# Mutating a minibinder against UPF0102 protein COW57_00885

The target was COW57_00885, a UPF0102 family protein from Candidatus Roizmanbacteria.

Target sequence: MSLQSVGHRGEQLAQHYLTSLGFSIKECNYRTKLGEMDIIALKGGKLYFCEVKTRIGDLHGKPYEAVTYRKLQHIRRVAQAYLLQNSIKNSKLSLQVISIELLPSVGVKKIKMYEVI

Starting binder, 87 residues: MLKLTDEVKEAVREEVKERGKGSNVTMNGIPDGDILSVLVRIPRKEGAESTEFMVFEVIEDKDGNLEVALAFKYPIPNEELDAAEAQ

A model of the two together, with the target as the first chain:
């Protein structure tokens, strides 16, 4: 039952999408007192902190919206908490949004990864 | 604890073949509780701009039989894949 939710399906798809692009998944649903991060992935020695935004692409579907400055700062603090908790130093961070538009069937209308600076 | 065993791979390969995609594919498994989610990369077709990926969900029923269902299919532009592999 819960495996059929739109949010869960989107996060699972995002993990596969990252894997198909050569990323290693390090964490899913990472939680801190400062907030949470949907996916933390590694590629080429660089850490990618990914938010997954999923919606069903019906007639009322909306495109990806830009991340606000306040949300960006929040994501950065969660990323820094991860680095500290795992004793990772001098690592470059990349903040990513994975935007997913699902069709009602098994098709994926759109899946795209966007860097948010 | 379903794993990407040879038996699971063959069951997924049969589903891919039934959809006309051939059987020369690569697979990765991601566990999700009692479900094994299997990513399949379909070999590039000559002249295509994108590579097709399919995600199958695999469960084991009470009798030990594998049930395989297609959950997602999506293209990734070959330019994007090539850029990613160059890293």
């Amino acid at each position: 039952m819960s495996l059929q939710s739109v949010g869960h399906r989107g996060e699972q798809l995002a993990q596969h999408y990252l894997t198909s692009l050569g990323f290693s998944i390090k964490e899913c649903n990472y939680r801190t007192k400062l907030g949470e991060m949907d996916i933390i992935a590694l590629k080429g020695g660089k850490l990618y902190f990914c938010e997954v935004k999923t919606r069903i692409g019906d007639l009322h579907g909306k495109p990806y919206e830009a991340v606000t400055y306040r949300k960006l700062q929040h994501i950065r603090r969660v990323a820094q908490a991860y680095l500290l908790q795992n004793s990772i130093k001098n690592s470059k961070l990349s903040l990513q949004v994975i935007s997913i538009e699902l069709l009602p069937s098994v098709g994926v209308k759109k899946i795209k990864m966007y860097e948010v600076i | 604890m379903l794993k990407l065993t040879d038996e699971v791979k063959e069951a997924v390969r049969e589903e891919v073949k039934e959809r006309g995609k051939g059987s020369n594919v690569t697979m990765n498994g991601i566990p999700d509780g009692d479900i094994l989610s299997v990513l399949v990369r379909i070999p590039r077709k000559e002249g295509a701009e994108s590579t097709e990926f399919m995600v199958f969900e695999v469960i084991e029923d009470k009798d030990g039989n594998l049930e395989v269902a297609l959950a997602f299919k999506y293209p990734i532009p070959n330019e994007e894949l090539d850029a990613a592999e160059a890293q």

The site combined a target helix, from Arg9 to Leu21, with a strand edge around Val106 and Val108. The binder laid a four-stranded sheet against that helix and paired its fourth strand with the edge.

All structures were computed, and every effect on binding reflects a structure prediction model's assessment of the interface, with nothing measured. Each candidate was made by mutating the current lead, initially the starting binder.

## 1. Positions 31 and 73

The candidate had asparagine in place of Pro31 and isoleucine in place of Lys73. Pro31 had no lasting target contact, while Lys73 lay against target Val106 and formed backbone hydrogen bonds with Val106 and Val108.

The pair was predicted to be neutral and was not kept. Asn31 stayed off the interface and Ile73 preserved the strand pairing, probably because those bonds need no particular side chain. Elsewhere, hydrogen bonds to target His8 and His16 disappeared.

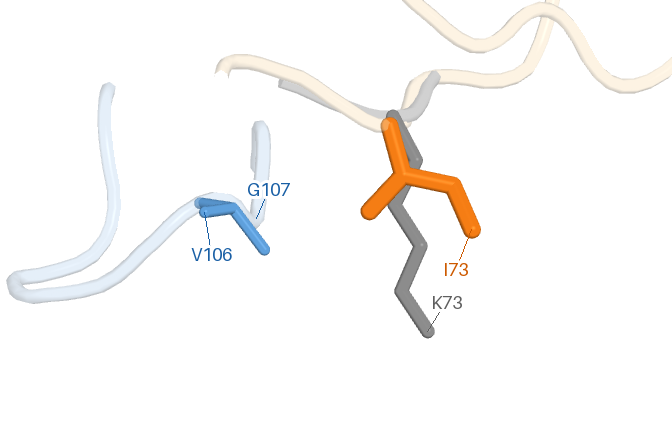
Isoleucine in place of Lys73 by target Val106 and Gly107, with the old side chain gray, the new one orange and target residues blue. Each close-up shows one of several predicted models, with close polar atoms joined by dashes; the discussion ignores those that don't recur across predictions.

## 2. Positions 53 and 72

Asparagine went in place of Phe53, which touched target Ser20, and methionine in place of Phe72, which sat among target Arg9, Leu13, Leu102 and Val108.

Predicted binding was far weaker, and the current lead stood. The binder could not be placed reliably. Losing a ring that bridged the target's helix and sheet may explain this, though neither mutation was tested alone.

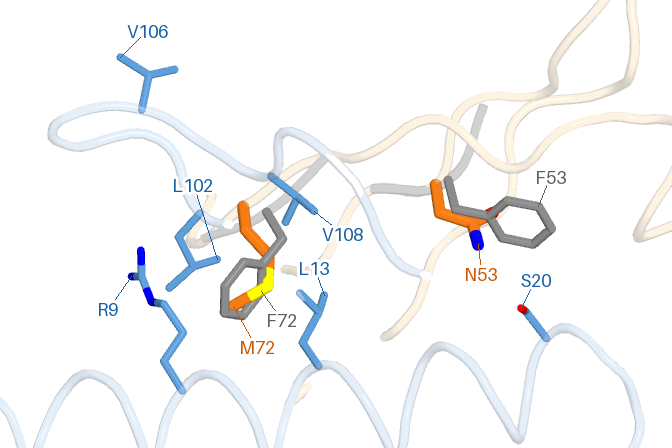
Methionine in place of Phe72 and asparagine in place of Phe53, with target Arg9, Leu13, Ser20, Leu102 and Val108.

## 3. Positions 32 and 57

This candidate carried methionine in place of Asp32 and aspartate in place of Glu57. Asp32 hydrogen-bonded to target His8 and Gln12, whereas Glu57 only grazed Gln12.

It came out ahead in the prediction and became the current lead. Met32 rested against target Gln12 and Asp57 hydrogen-bonded to it, although binder Tyr74 lost contact with target Tyr17. The pair may have divided the work, with methionine covering the glutamine and the shorter acid meeting its amide.

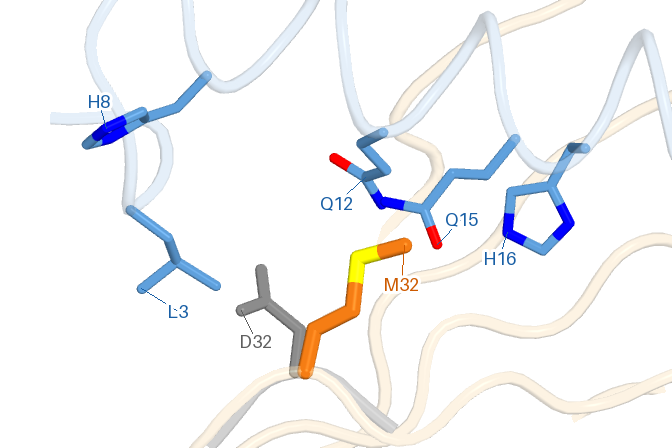
Methionine in place of Asp32, with target His8, Gln12, Gln15 and His16.

## 4. Positions 57 and 72

The mutations were glutamate in place of Asp57, a hydrogen-bond partner of target Gln12, and leucine in place of Phe72, which contacted target Arg9, Gln12, Leu13, Leu102 and Val108.

The predicted loss was large, and both were discarded. No dependable binding arrangement emerged. Since the starting binder had docked with Glu57, the missing ring was the likelier cause.

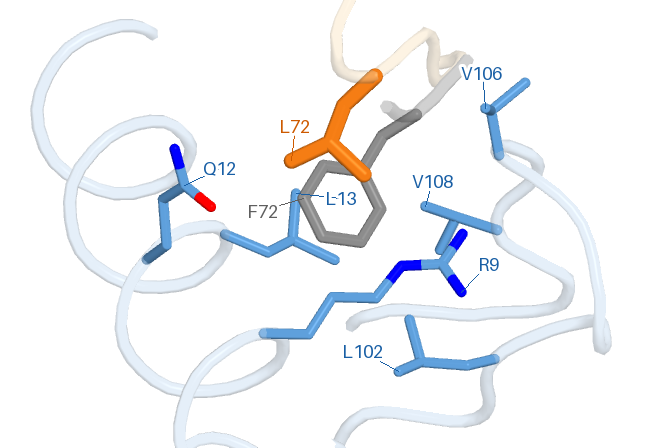
Leucine in place of Phe72, with target Arg9, Gln12, Leu13, Leu102 and Val108.

## 5. Positions 70 and 73

The fourth strand received glutamate in place of Leu70 and leucine in place of Lys73. Both original residues leaned on target Val106.

The combination was predicted to diminish binding and was dropped. Glu70 still touched Val106, Leu73 kept only its backbone bonds, and binder Phe72 lost target Leu102. A charge beside valine and looser packing may have outweighed new hydrogen bonds from binder Tyr74 to target His16 and Ser20.

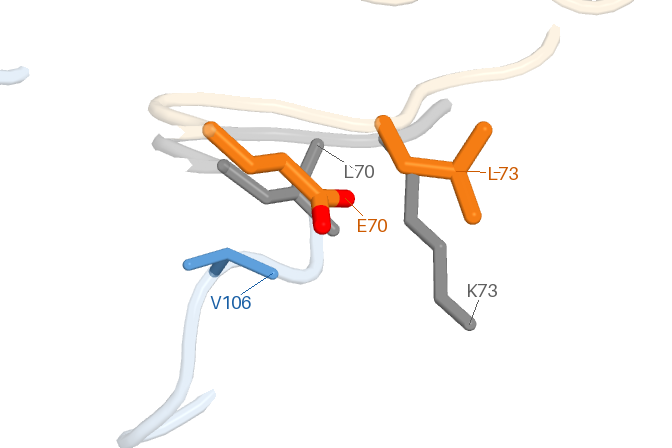
Leucine in place of Lys73 and glutamate in place of Leu70, with target Val106.

## 6. Positions 73 and 75

Isoleucine in place of Lys73 came with glutamate in place of Pro75. Lys73 paired with the target's strand edge, while Pro75 had no consistent partner.

Predicted binding was stronger, making this the current lead. Ile73 kept the same contacts and Glu75 added none, so contacts did not explain the gain. Adding a β-branched residue and removing a proline may have favored a regular strand.

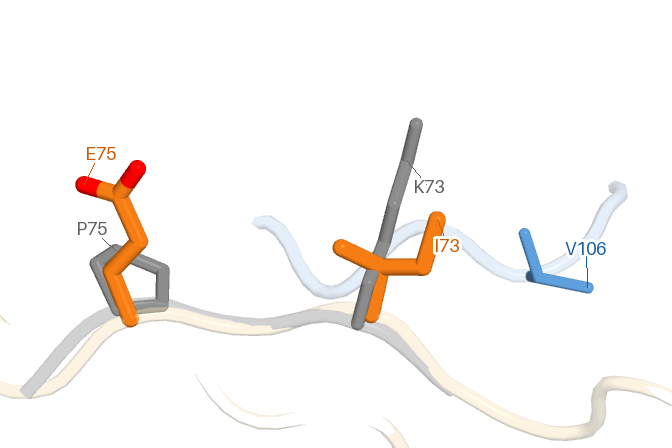
Isoleucine in place of Lys73 and glutamate in place of Pro75, with target Val106.

## 7. Positions 37, 39 and 70

The candidate had valine in place of Ser37 and phenylalanine in place of both Leu39 and Leu70. Ser37 hydrogen-bonded to target Gln12 and His16, Leu39 touched His16, and Leu70 met target Val106.

It fell far behind in the prediction and was rejected. Its position on the target was uncertain. Valine cannot make serine's side-chain hydrogen bonds, and the rings may have crowded the interface.

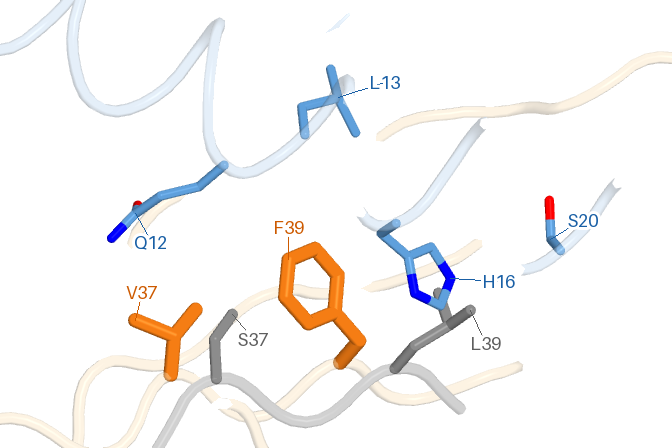
Phenylalanine in place of Leu39 and valine in place of Ser37, with target Gln12, Leu13, His16 and Ser20.

## 8. Positions 28 and 31

The first strand took histidine in place of Asn28, which brushed target His16 and Thr19, and asparagine in place of Pro31, which lay outside the interface.

Predicted binding was about the same, so neither was retained. His28 settled against Thr19 and Asn31 found no partner. The added contact was perhaps too peripheral to matter.

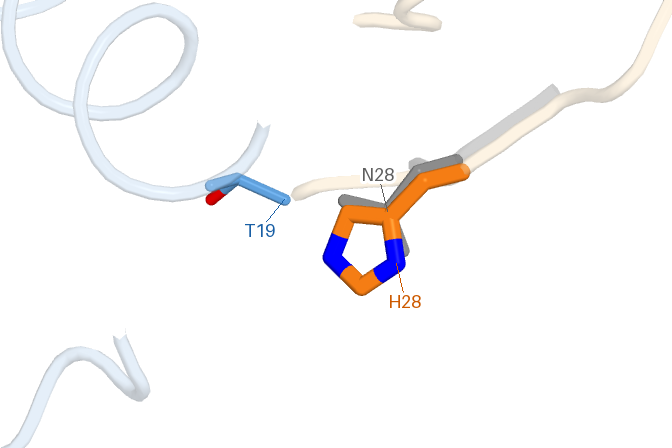
Histidine in place of Asn28, with target Thr19.

## 9. Positions 72, 74 and 76

Alanine went in place of both Phe72 and Ile76, with tryptophan in place of Tyr74. Phe72 bridged the target's helix and sheet, Tyr74 touched target Leu13 and Val108, and Ile76 met target Tyr17.

The set was predicted to be deleterious and was not adopted. Ala72 reached only Leu13 and Ala76 lost contact, while Trp74 added target Ile111. The larger ring may have partly offset the packing lost with the alanines.

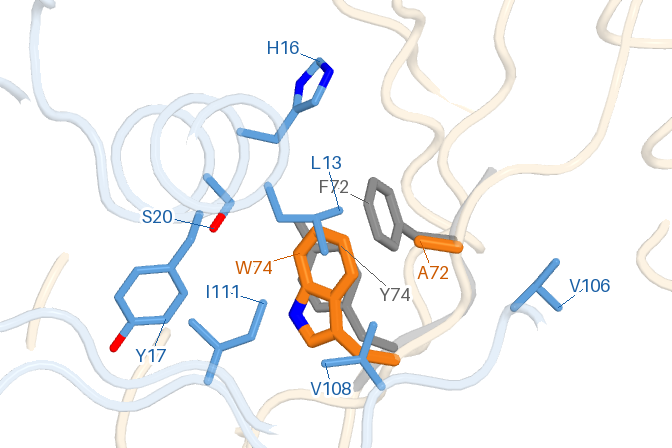
Tryptophan in place of Tyr74 and alanine in place of Phe72, with target Leu13, Tyr17, Val108 and Ile111.

## 10. Positions 57 and 71

Glutamate in place of Asp57 accompanied serine in place of Ala71. Asp57 touched target Met1 and hydrogen-bonded to Gln12, while Ala71 skimmed target Arg9, Gln12 and Val106.

A predicted loss left the current lead unchanged. Ser71 gained a backbone hydrogen bond to Arg9, but Glu57 scarcely reached Gln12, and binder Ser37 and Phe72 lost their respective bond and packing with it. The longer acid probably disturbed this cluster.

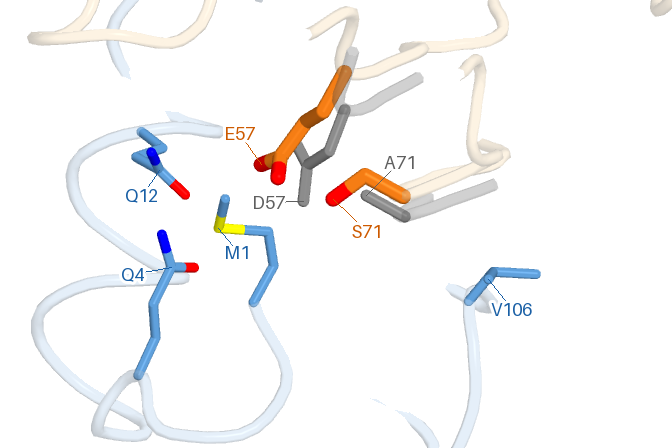
Serine in place of Ala71 and glutamate in place of Asp57, with target Met1, Gln12 and Val106.

## 11. Positions 28, 35 and 76

This candidate combined arginine in place of Asn28, glutamine in place of Ile35 and valine in place of Ile76. Asn28 grazed target His16 and Thr19, Ile35 touched target Met1, and Ile76 met target Tyr17.

Predicted binding was weaker, and none was kept. Arg28 hardly reached Thr19, Gln35 lost Met1, and Val76 still met Tyr17. Reduced nonpolar surface was a plausible cause.

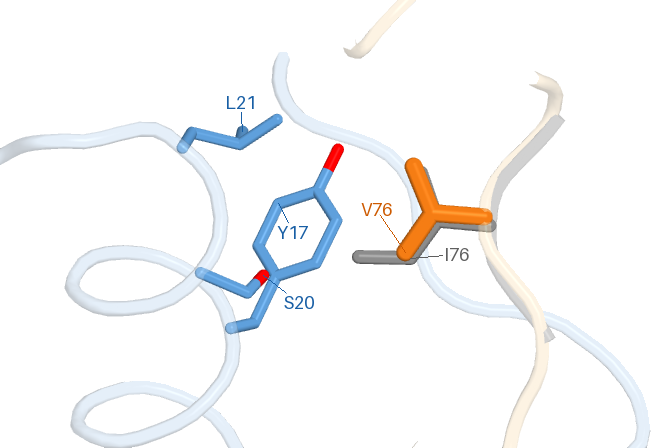
Valine in place of Ile76, with target Tyr17, Ser20 and Leu21.

## 12. Positions 17 and 28

Arginine went in place of Lys17, a noncontacting residue in the binder's first helix, and histidine in place of Asn28, which lightly touched target His16 and Thr19.

The candidate came out level in the prediction and was set aside. Arg17 stayed clear of the target, and His28 again lay against Thr19, apparently to little effect.

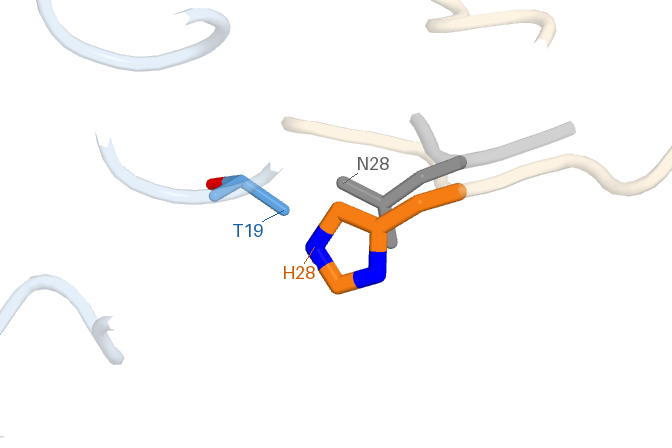
Histidine in place of Asn28, beside target Thr19.

## 13. Positions 41 and 70

The mutations were leucine in place of Arg41, which had no stable target contact, and isoleucine in place of Leu70, which rested on target Val106.

They were predicted to be neutral, and the current lead remained. Leu41 gained no partner and Ile70 kept Val106, suggesting that a similarly sized aliphatic side chain served equally well.

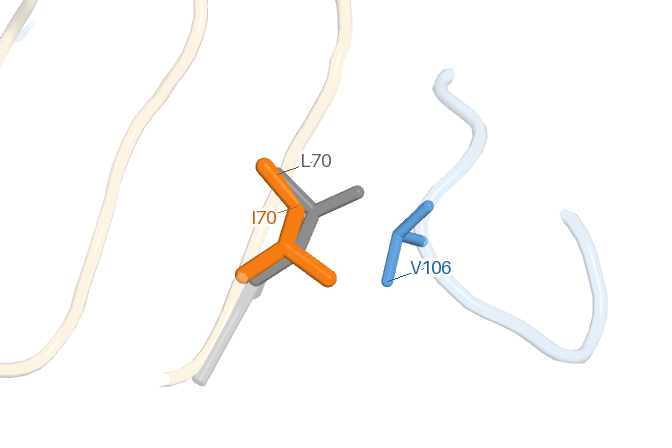
Isoleucine in place of Leu70, with target Val106.

## 14. Positions 73 and 85

Valine in place of Ile73 came with aspartate in place of Glu85. Ile73 paired with the target strand and touched its Val106, while Glu85, in the second helix, brushed target Lys43.

Predicted binding hardly changed, and neither was carried forward. Val73 kept only the backbone bonds and Asp85 lost contact. The pairing seemed to matter more than side-chain packing here.

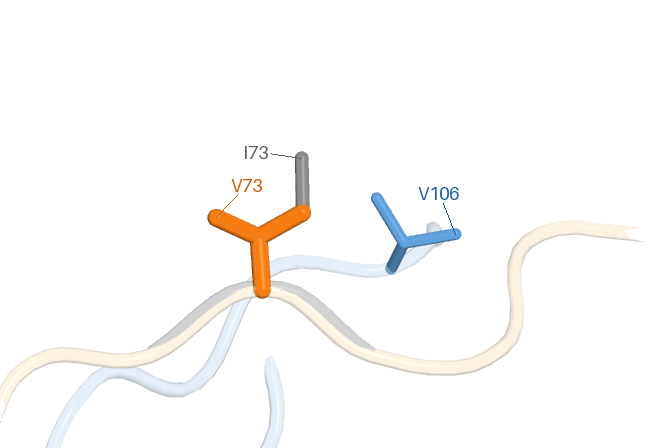
Valine in place of Ile73, with target Val106.

## 15. Positions 37, 39 and 57

The candidate had aspartate in place of Ser37, tyrosine in place of Leu39 and asparagine in place of Asp57. Ser37 and Asp57 hydrogen-bonded to target Gln12, and Ser37 and Leu39 engaged target His16.

A large predicted loss ruled it out. The model found no convincing placement, perhaps because the polar network was altered just as bulk was added beside it.

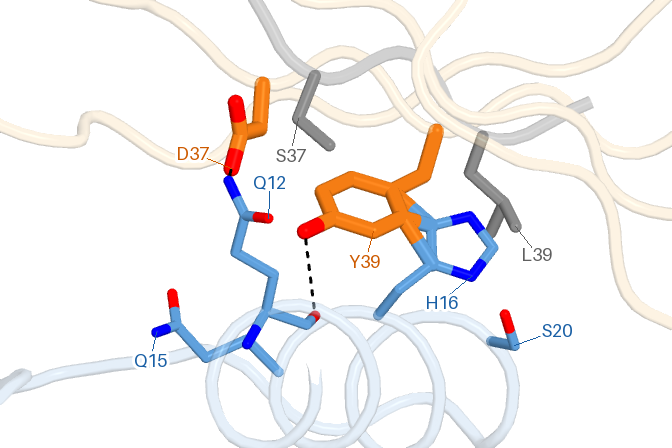
Tyrosine in place of Leu39 and aspartate in place of Ser37, with target Gln12, Gln15, His16 and Ser20.

## 16. Positions 35 and 39

The second strand received tryptophan in place of Ile35, which touched target Met1, and tyrosine in place of Leu39, which touched target His16.

The pair was predicted to diminish binding sharply and was dropped. Trp35 met target Gln4, Tyr39 lay on target His16 and Thr19, and binder Asp57 gained a salt bridge to target Arg9. These contacts did not account for the loss, though bulky rings may have kept the sheet from seating well.

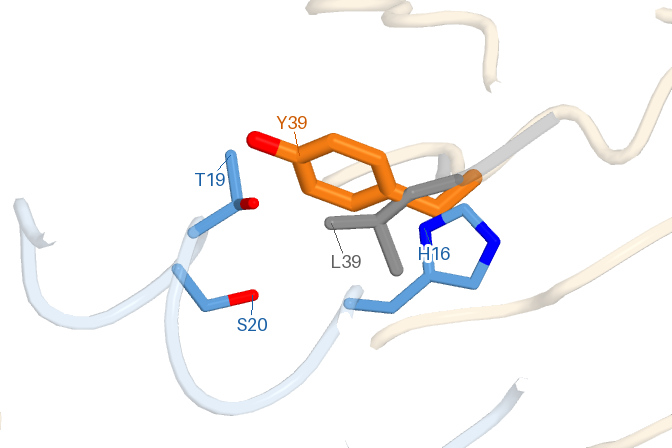
Tyrosine in place of Leu39, with target His16, Thr19 and Ser20.

## 17. Positions 18, 28 and 74

This candidate carried lysine in place of Glu18, histidine in place of Asn28 and phenylalanine in place of Tyr74. Glu18 was off the interface, Asn28 grazed target His16 and Thr19, and Tyr74 contacted target Leu13 and Val108.

The trio was predicted to boost binding and became the current lead. Lys18 had no partner, His28 met Thr19, and Phe74 kept tyrosine's contacts. Since His28 had appeared in neutral candidates, removing a hydroxyl from nonpolar surroundings was a plausible explanation, but no mutation was isolated.

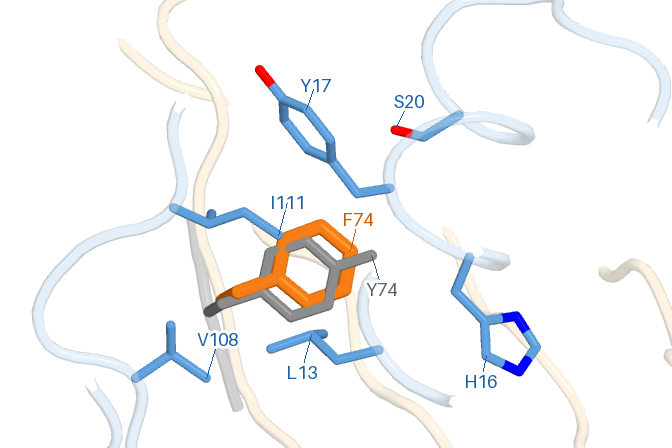
Phenylalanine in place of Tyr74, with target Leu13, Tyr17, Val108 and Ile111.

## 18. Positions 55 and 81

Methionine went in place of Val55, which sat against target His16, and glutamate in place of Leu81, which skimmed target Ser20 and Leu21.

Predicted binding was much weaker, and the current lead was retained. No trustworthy complex emerged. Methionine may have crowded His16, or glutamate may have put a charge in nonpolar surroundings.

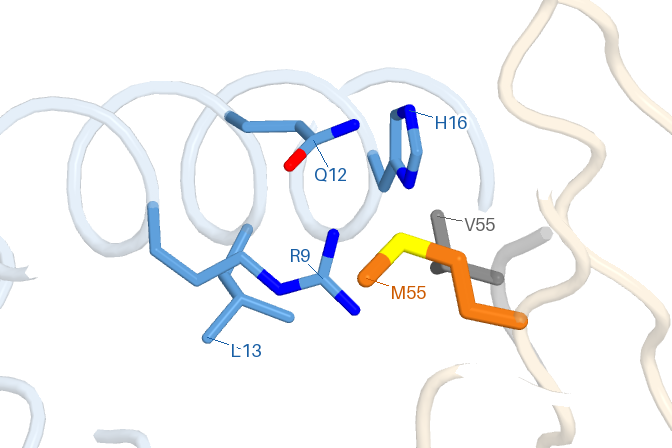
Methionine in place of Val55, with target Arg9, Gln12, Leu13 and His16.

## The final design

Candidate 17 was the best overall, with a confidently modelled interface and a large predicted gain over the start. It carried Met32 and Asp57 from candidate 3, Ile73 and Glu75 from candidate 6, and its own Lys18, His28 and Phe74.

Final sequence: MLKLTDEVKEAVREEVKKRGKGSNVTMHGIPMGDILSVLVRIPRKEGAESTEFMVFDVIEDKDGNLEVALAFIFEIPNEELDAAEAQ

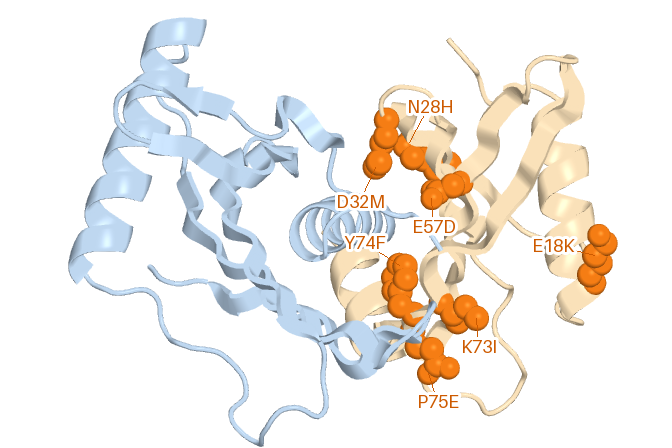
The final complex, with the target pale blue, the binder pale orange and side chains that differ from the start as orange spheres.

## What this target wants from a binder

The predictions favored a largely nonpolar fourth strand paired with the target's strand edge. Binder Phe72 and Phe74 covered target Leu13 and Val108, leucine or isoleucine at 70 met target Val106, and Ile76 lay on target Tyr17 and Leu21. Isoleucine or valine suited position 73, whose backbone made the pairing.

Along the target helix, they favored short polar side chains, Ser37 and Asp57, hydrogen-bonding to target Gln12 with binder Met32 alongside. Modest aliphatic residues, Leu39 and Val55, suited target His16.

The changes to avoid, all inferred from combined mutations, were replacing Phe72 or Ser37, putting an aromatic ring at 39, lengthening 55 or 57, shrinking 76, and placing an acid at 70 or 81.